Nanobody replacements against a DUF4286 domain-containing protein

The target is a DUF4286 domain-containing protein from Mycobacteriaceae.

Target sequence: MARGIIYLETRPVSPDRVDEYHKWYNDIHLAEICSVDGIVSARRFAPTDGEGPFIAIYELECDDLDAVVDRLGELGRSGKMSSLELLDMQTPPIPKVYREIGSYQK

Starting nanobody, numbered sequentially rather than by an antibody scheme: QVQLVESGGGMVQPGGSLRLSCAASGFFFPLSVMSWVRRAPGKGPEWVSTIGLTNDNTNYADSVKGRFTISRDNAKNTLYLQMNSLKPEDTALYYCAAEDNLRDKDHWGQGTQVTVSS

Folding the sequences together gives this model.
């Protein structure tokens, strides 16, 4: 069992749609991404001062992290994912996969 | 499995038009920068056009500006190239290419042939 994350930063498409963007992300988009086998949970973060970009972290648990990435790539083609129209695509989101290399729990 | 499958090539007379399509699968198309690249007989690859994540973010080689239009349909995972006012020098094998940031790799199709002749 390998563990890792997908990390990306996103921004709302425009200042007047920020509330729509957060609601869609939290209520719809996170669940769509987490429907992929091997993506077990997601969290979103804002900077403490409230200005973006906003971080999404997806927790991965799978024997093969590359297989999770393949399944995620196929999700976009399935027709089951909602529109990404609320994301700022002029500052394109750039997702990256990280493997866990250490941990600590108090 | 990543696949990029080009179609829409063919023979056309000078001044004619063609629309190329590229069907994408196996990577997250909506977050991938897409390009068209062509290879003419006896020449190396030549960049034609690049599109960012939306249809408002396009760039073209000088040789095709004003004649070619790149576009994408993210709901259908499809890239397009509308080619107008075609010239014999546009004769080439046209390839679809994708930048896949999740895998830190570029993906390429096998190409579709465009032949412009009298």
């Amino acid at each position: 069992m390998a563990r890792g994350i997908i990390y990306l930063e996103t921004r709302p498409v425009s200042p007047d749609r920020v509330d729509e963007y957060h609601k869609w992300y939290n209520d719809i988009h996170l669940a769509e991404i987490c429907s992929v086998d091997g993506i077990v949970s997601a969290r979103r973060f804002a900077p403490t001062d409230g200005e973006g970009p906003f971080i999404a972290i997806y927790e991965l648990e799978c024997d093969d992290l590359d297989a999770v990435v393949d399944r995620l790539g196929e999700l976009g083609r399935s027709g089951k994912m909602s529109s990404l129209e609320l994301l700022d695509m002029q500052t394109p989101p750039i997702p990256k996969v990280y493997r866990e290399i250490g941990s600590y729990q108090k | 499995q990543v696949q990029l499958v080009e179609s829409g090539g063919g023979m056309v007379q000078p001044g004619g038009s063609l629309r190329l399509s590229c069907a994408a699968s196996g990577f997250f198309f909506p977050l991938s920068v897409m390009s068209w690249v062509r290879r003419a007989p006896g020449k190396g690859p030549e960049w034609v056009s690049t599109i960012g994540l939306t249809n408002d973010n396009t760039n073209y080689a000088d040789s095709v500006k004003g004649r070619f239009t790149i576009s994408r349909d993210n709901a259908k995972n499809t890239l397009y190239l509308q080619m107008n006012s075609l010239k014999p020098e546009d004769t080439a094998l046209y390839y679809c290419a994708a930048e896949d940031n999740l895998r830190d790799k570029d993906h390429w199709g096998q190409g579709t042939q465009v032949t412009v002749s009298s």

All structures and outcomes here are computed predictions, untested by experiment.

1. Problem: In the starting binder, F27 grazes target G73, F28 rests on target L72 and M81, and L53 meets target M89 and P92. Binder R103 touches target V69 and forms a salt bridge with D70. What do F27Q, F28R, L53G and R103W do together? Solution: The mutant is predicted to bind worse, so the starting nanobody remains the working design. It has no reliable placement on the target. Removing nonpolar side chains and a charge pair could both contribute.

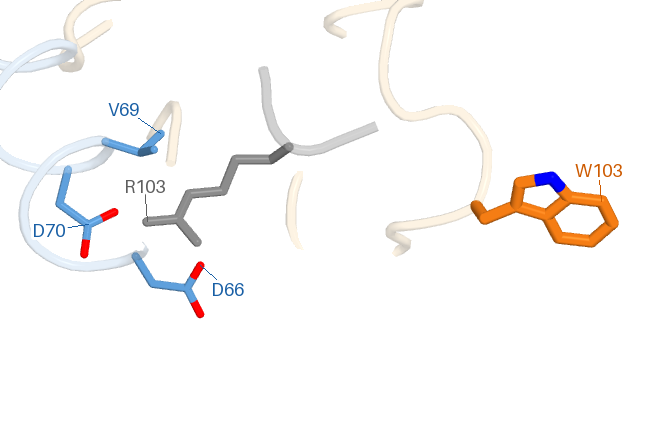
R103W, overlaid on the earlier pose near target D66, V69 and D70, with the old side chain gray, the new one orange and target residues blue. Dashes in these pictures mark polar contacts in a single prediction; the discussion ignores those that don't recur across predictions.

2. Problem: Binder F28, in CDR1, contacts target L72 and M81, while binder L53, in CDR2, contacts target loop residues M89 and P92. How do the smaller side chains of F28L and L53V fare? Solution: This mutant is predicted to bind far better and becomes the working design. L28 keeps target L72, and V53 keeps target M89 and P92. Valine may fit that loop more comfortably, but the contacts neither explain the gain nor separate the replacements.

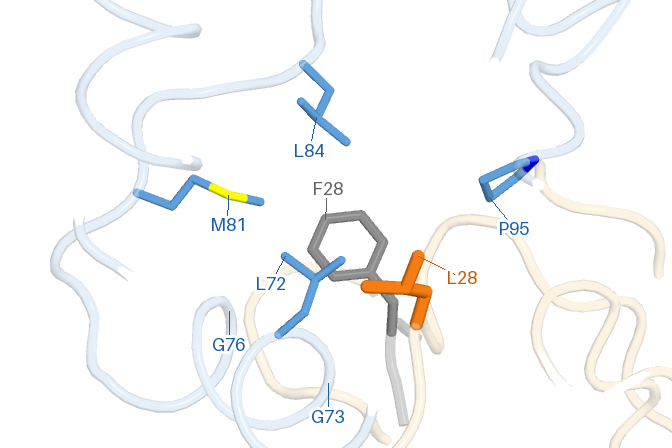
F28L among target L72, G76, M81 and L84.

3. Problem: In the binder's CDR3, N101 touches target I94, and L102 touches target V69, P95, K96 and V97. Binder D104 and D106 make no lasting contact. What follows from N101S, L102M, D104N and D106N? Solution: Predicted binding is better, and all four are carried forward. S101 hydrogen-bonds to the backbone of target P95. M102 lies against target I6, V69, P95 and V97 and makes a backbone-to-backbone hydrogen bond with P95. N104 brushes target K96, while N106 stays free. The new hydrogen bonds may anchor the loop, though shedding negative charge could also help.

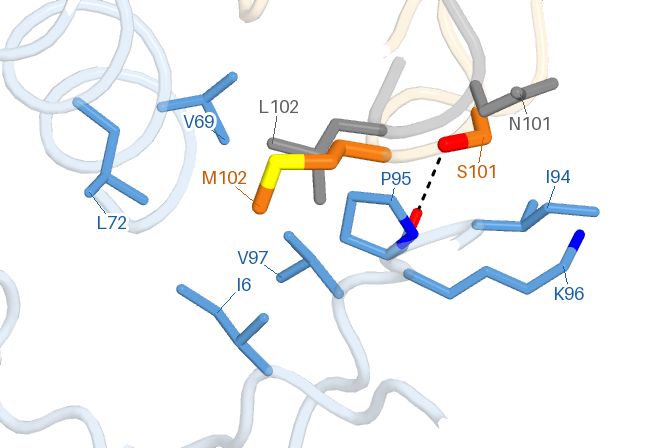
L102M and N101S with target I6, V69, I94, P95 and V97.

4. Problem: Binder L31, in CDR1, nestles against target M89, P93 and P95, and binder D56, in CDR2, just reaches target Q90. What is the effect of L31T and D56W? Solution: The pair is predicted to bind far worse and is dropped. Its new contacts are uncertain. Short, polar threonine may cover the methionine and prolines poorly, although the bulky tryptophan could also be responsible.

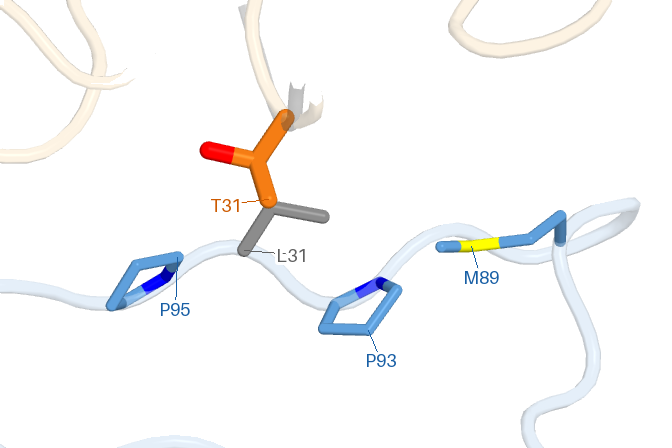
L31T beside target M89, P93 and P95.

5. Problem: Binder G26, in CDR1, skims V69, D70 and E74 on the target's helix. What happens with G26V alone? Solution: Far worse binding is predicted, so glycine stays. V26 only grazes target R77, and binder F27 now leans on target L72, G73 and P95. Binder Q1 loses its backbone hydrogen bond to target D70, binder L28 leaves target L72, and binder N77 leaves target R77. Glycine probably permits a close approach or loop shape that a side chain disturbs.

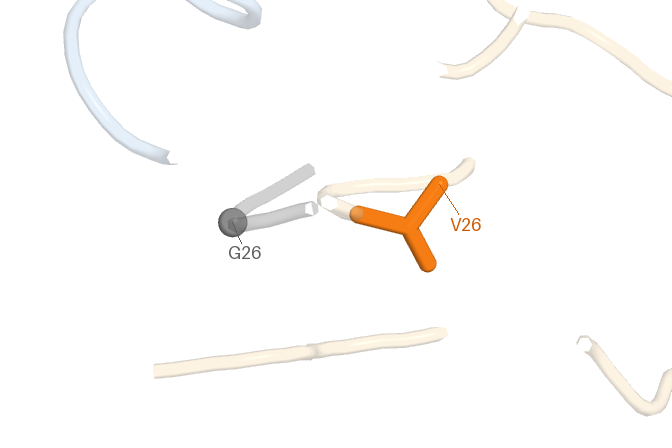
G26V, with the old binder overlaid on the new pose and no target residue near enough to draw.

6. Problem: Binder L31 and V53 cover the target loop around M89. Binder S101 and M102 hydrogen-bond to target P95, with M102 also touching target I6, V69 and V97. How does a mutant with L31R, V53K, S101T and M102F compare? Solution: It is predicted to bind far worse and is set aside. No dependable complex emerges. Placing positive charges against a nonpolar loop is a plausible cause, but no replacement is isolated.

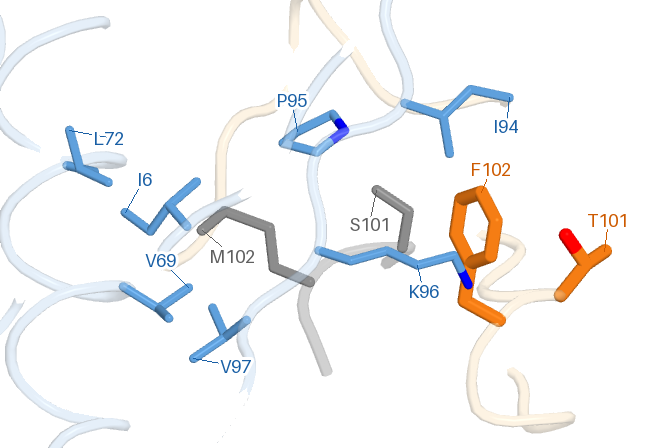
M102F and S101T, overlaid on the earlier pose near target V69, I94, P95 and V97.

7. Problem: Binder V53 meets target M89 and P92, and binder S101 and M102 hold target P95. Binder R103 now forms salt bridges with target D66 and D70. What comes of V53I, S101L, M102Y and R103W? Solution: The prediction is for far worse binding, and the working design stands. The mutant's position is unresolved. Tryptophan cannot supply arginine's charge, nor leucine serine's hydroxyl, so lost polar bonds may combine with crowding in CDR3.

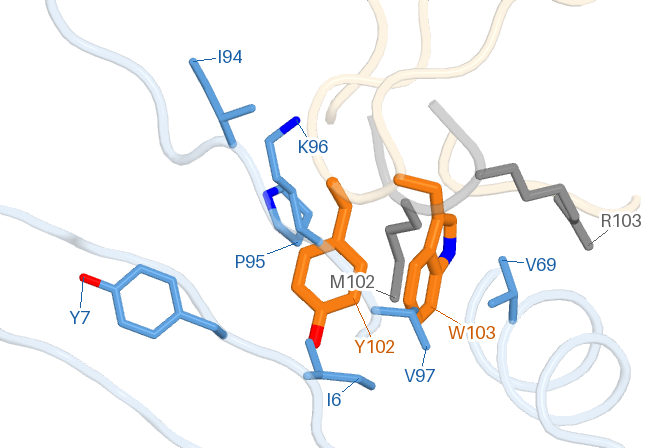
M102Y and R103W, overlaid on the earlier pose near target I6, Y7, V69 and P95.

8. Problem: Binder L31 and V53 share target M89 and touch nearby prolines, while binder S101 and M102 bond to the target backbone at P95. What do L31F, V53P, S101K and M102L bring? Solution: This combination is predicted to bind far worse and is not kept. Its contacts cannot be assigned with confidence. Proline may constrain CDR2, and lysine may be too long to reproduce serine's hydrogen bond.

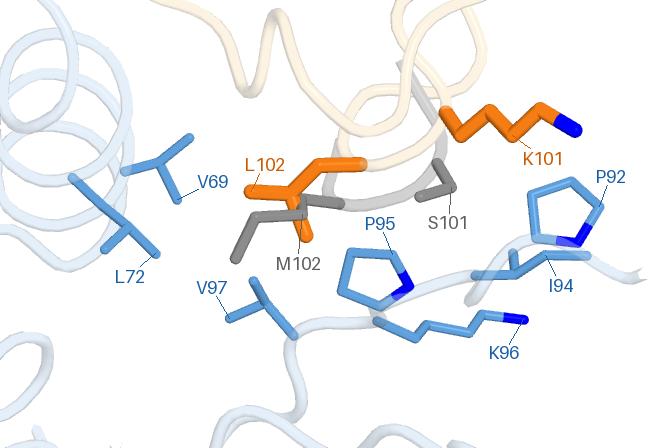
M102L and S101K with target V69, I94, P95 and V97.

9. Problem: Binder S101 bonds to the backbone of target P95, and binder R103 pairs with target D66 and D70 while touching V69. How do S101E and R103L affect the design? Solution: Modelled binding is far worse, and neither is adopted. The mutant finds no convincing position. Removing a positive charge and adding a negative one probably suits the acidic end of the target helix poorly.

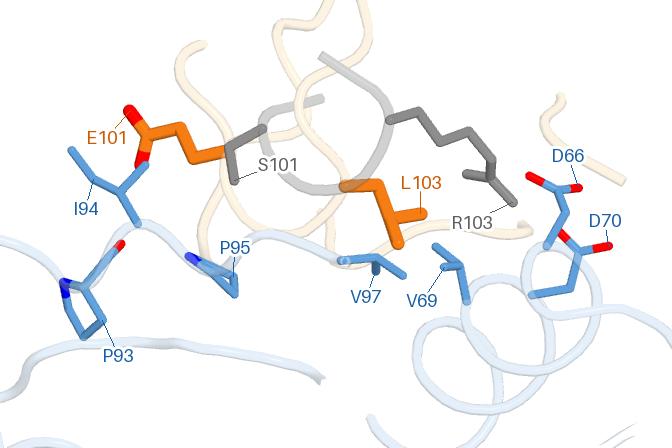
R103L and S101E, overlaid on the earlier pose near target D66, D70 and P95.

10. Problem: Binder S101 offers its hydroxyl to the backbone of target P95. What does S101T, which adds a methyl group, do alone? Solution: The mutant is predicted to bind about as well, and the working design keeps serine. T101 preserves the hydrogen bond and also touches target I94. A small side chain with a hydroxyl seems sufficient here, with no evident benefit from the extra contact.

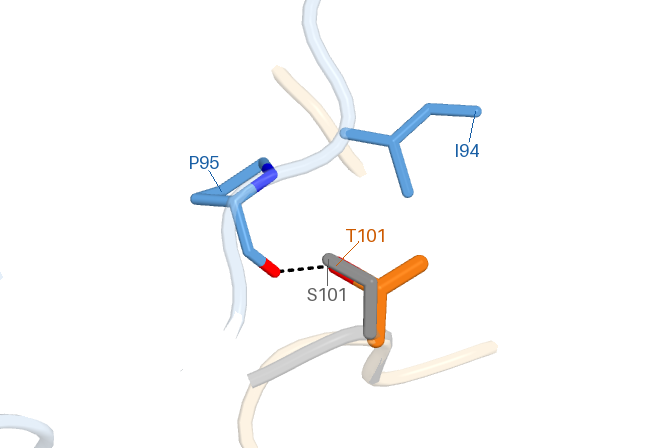
S101T beside target I94 and P95.

11. Problem: Binder G26 and F27 lightly touch the target helix, binder L31 covers target M89, P93 and P95, and binder M102 contacts target I6, V69, P95 and V97. What results from G26L, F27V, L31N and M102L? Solution: Binding is predicted to be far worse, so all four are discarded. No trustworthy arrangement emerges. Losing glycine could disturb CDR1, as G26V suggests, and polar asparagine may be a poor match for the target's prolines.

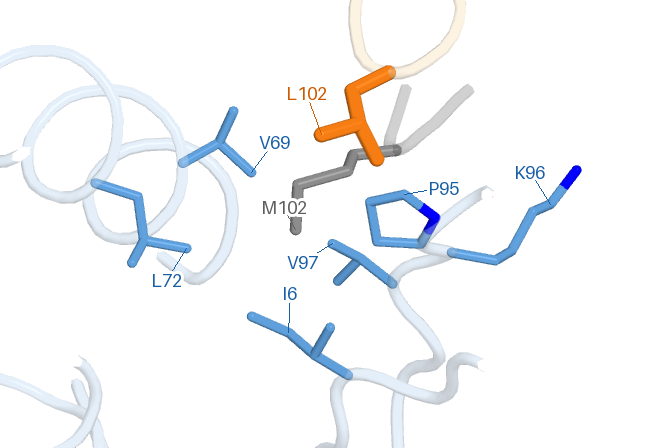
M102L among target I6, V69, L72, P95 and V97.

12. Problem: The side chains of binder S101 and R103 reach the target's P95 backbone and its acidic D66 and D70, respectively. What happens on shortening them with S101G and R103A? Solution: The shortened mutant is predicted to bind far worse and is left behind. Its placement is uncertain. Since neither replacement adds bulk, missing polar bonds or a floppier CDR3 are likelier causes than crowding.

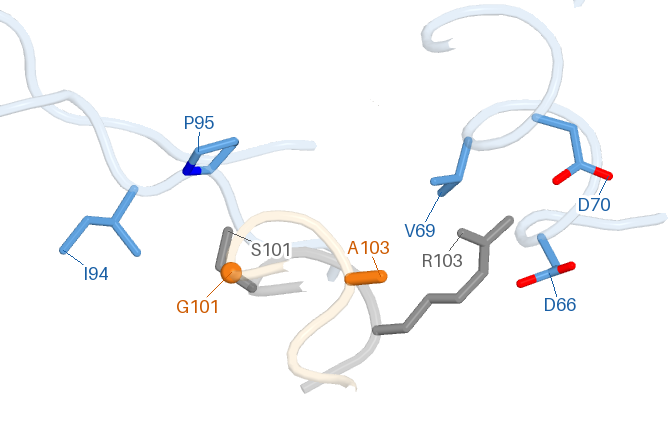
R103A and S101G, overlaid on the earlier pose near target D66, D70 and P95.

13. Problem: Binder F27 brushes target G73, and binder L28 rests against target L72. How do F27M and L28G fare? Solution: Together they give far worse predicted binding, leaving the working design unchanged. The new interface is not reliably defined. Glycine at 28 removes a nonpolar side chain from beside the helix and may loosen CDR1, though F27M could contribute too.

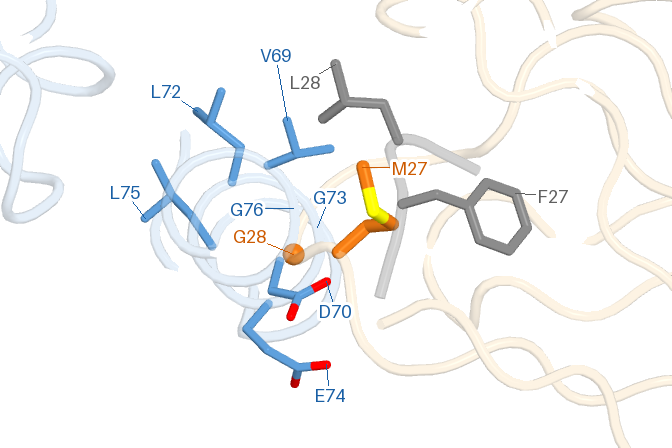
L28G and F27M, overlaid on the earlier pose near target L72, G73 and G76.

14. Problem: Binder G26 lies near target D70, L28 touches target L72, V53 meets target M89 and P92, and N104 grazes target K96. What is expected of G26D, L28V, V53F and N104Q? Solution: The set is predicted to bind far worse and is rejected. It settles into no clear position. Aspartate might be repelled by target D70 and E74, and phenylalanine might crowd the target loop.

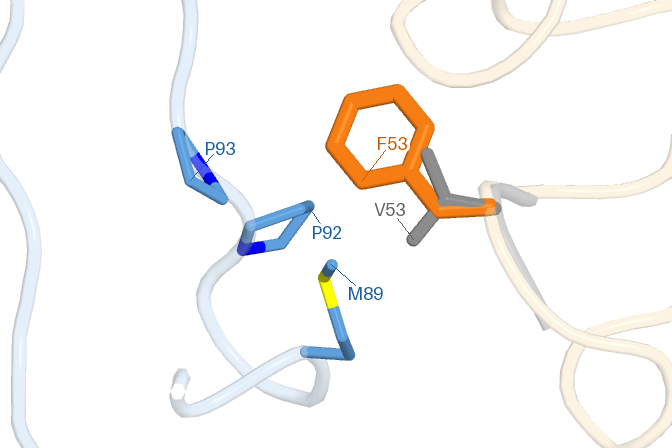
V53F, overlaid on the earlier pose near target M89, P92 and P93.

15. Problem: Binder L28 contacts target L72. What does L28F, a return to the starting residue, do in the present design? Solution: It is predicted to bind far better, and this mutant becomes the working design. F28 lies against target G76, M81 and L84, while binder M102 loses target I6. The ring probably spans the space between helix and loop better than leucine does. This suggests that mutant 2 owed its gain to L53V, although CDR3 has also changed since then.

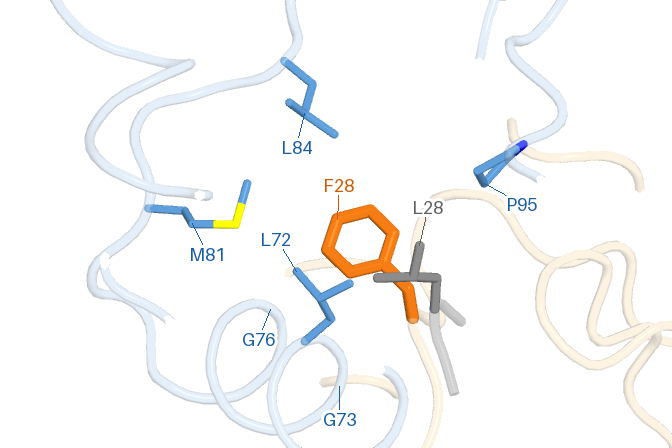
L28F among target L72, G76, M81 and L84.

16. Problem: Binder L31 sits against target M89, P93 and P95. What is the effect of L31N alone? Solution: The model predicts far worse binding, so leucine remains. No reliable contacts can be read for the mutant. Asparagine is close to leucine in size but polar, which suggests that this patch needs a nonpolar partner.

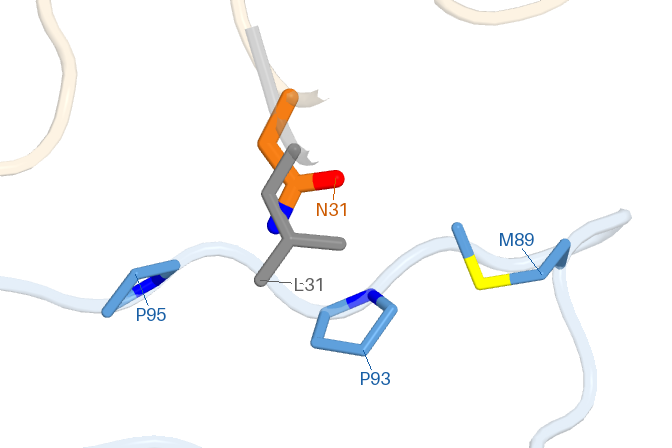
L31N beside target M89, P93 and P95.

17. Problem: Binder L31 and V53 still flank target M89, S101 bonds to target P95, and M102 touches target V69, L72, P95 and V97. How do L31F, V53P, S101K and M102L fare with binder F28 present? Solution: Again the mutant is predicted to bind far worse and is dropped. F31 adds target L8 and L87, but P53 loses target M89. K101 and L102 touch target P95 without hydrogen-bonding to it. Binder F28 trades target G76 for L72, binder P30 gains target L84, and binder R103 no longer presses against target D66. The added nonpolar contacts apparently cannot offset the lost interactions.

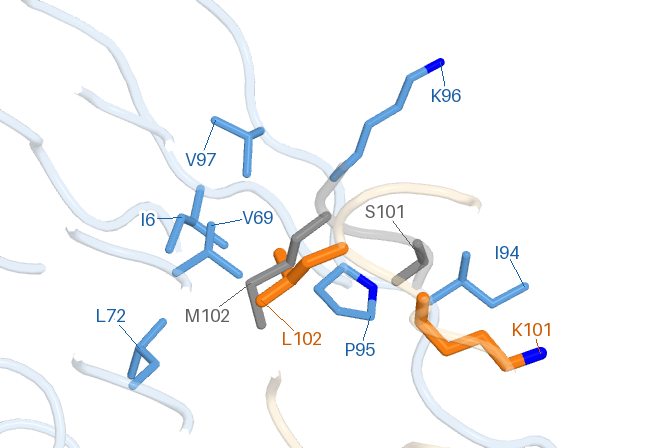
M102L and S101K with target V69, P95, K96 and V97.

18. Problem: Binder L31 and V53 lie on the target's proline-rich loop, M102 reaches from target V69 to V97, and N106 has no steady partner. What do L31F, V53P, M102L and N106D do with binder S101 retained? Solution: Predicted binding is far worse, and the working design holds. F31 adds target L87, P53 keeps target M89 and P92, and binder P30 gains target L84. L102 keeps the backbone bond to target P95, gaining target I6 and K96 but losing L72. Binder R103 loses its close fit to target D66 and its hydrogen bond to that residue's backbone. That may matter, but the contacts do not readily explain so large a drop.

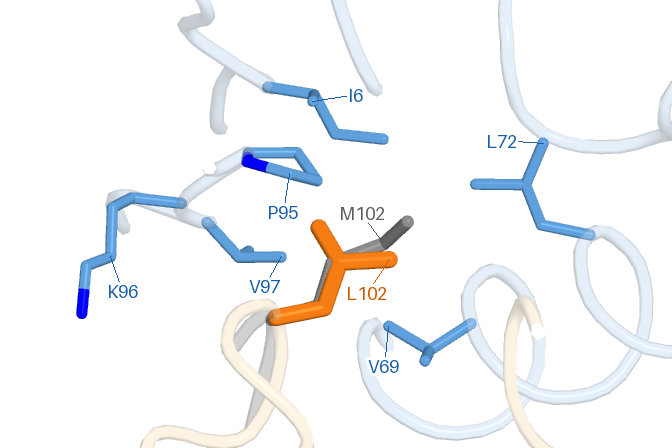
M102L among target I6, V69, P95, K96 and V97.

19. Problem: Binder G26 skims the target helix, and F28 contacts target G76, M81 and L84. Binder V53 touches target M89 and P92, and T54 touches target M89. What follows from G26R, F28Y, V53Y and T54I? Solution: The mutant is predicted to bind far worse and is not retained. R26 forms a salt bridge with target D70, which loses its hydrogen bond to binder Q1. Y28 touches target G73 and G76, leaving M81 and L84, while Y53 and I54 both meet target M89 and P92. A displaced CDR1 may outweigh the new salt bridge, though the CDR2 replacements could share the blame.

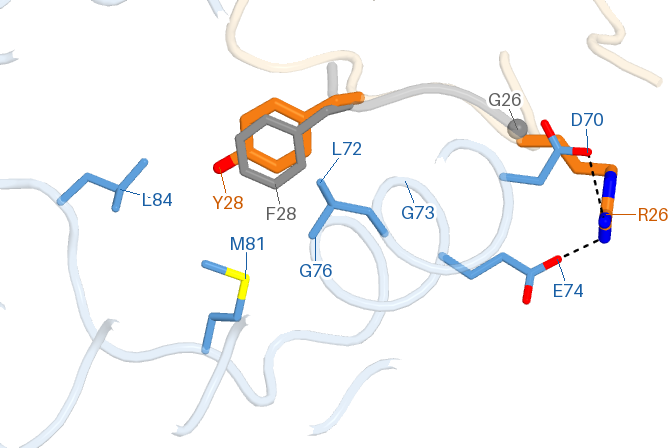
F28Y and G26R with target D70, G73, G76, M81 and L84.

The best design overall is mutant 15, which is predicted to bind far better than the start and has a confidently modelled interface. It carries L53V, N101S, L102M, D104N and D106N.

Final sequence: QVQLVESGGGMVQPGGSLRLSCAASGFFFPLSVMSWVRRAPGKGPEWVSTIGVTNDNTNYADSVKGRFTISRDNAKNTLYLQMNSLKPEDTALYYCAAEDSMRNKNHWGQGTQVTVSS

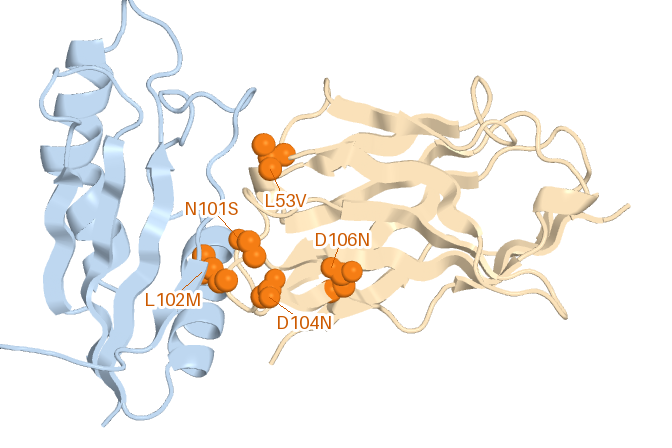
The whole final complex, with the target pale blue, the binder pale orange and side chains that differ from the start as orange spheres.

The predictions favor a binder that covers the target's nonpolar loops with closely fitted side chains. That means phenylalanine at binder position 28 for target G76, M81 and L84, and leucine at 31 for target M89, P93 and P95, both supported by single replacements. Compact valine at 53, beside binder T54, appears to suit target M89 and P92.

In CDR3, they favor serine or threonine at 101 to hydrogen-bond to the backbone of target P95, methionine at 102 to lie between the target's helix and strand, and arginine at 103 to pair with target D66 and D70. The preferences at 53, 102 and 103, like the neutral asparagines at 104 and 106, rest on combined replacements and are less certain.

The predictions also favor keeping glycine at binder position 26. They argue against polar residues at 31, against giving up the hydroxyl at 101 together with the charge at 103, and against adding bulk merely to gain contacts.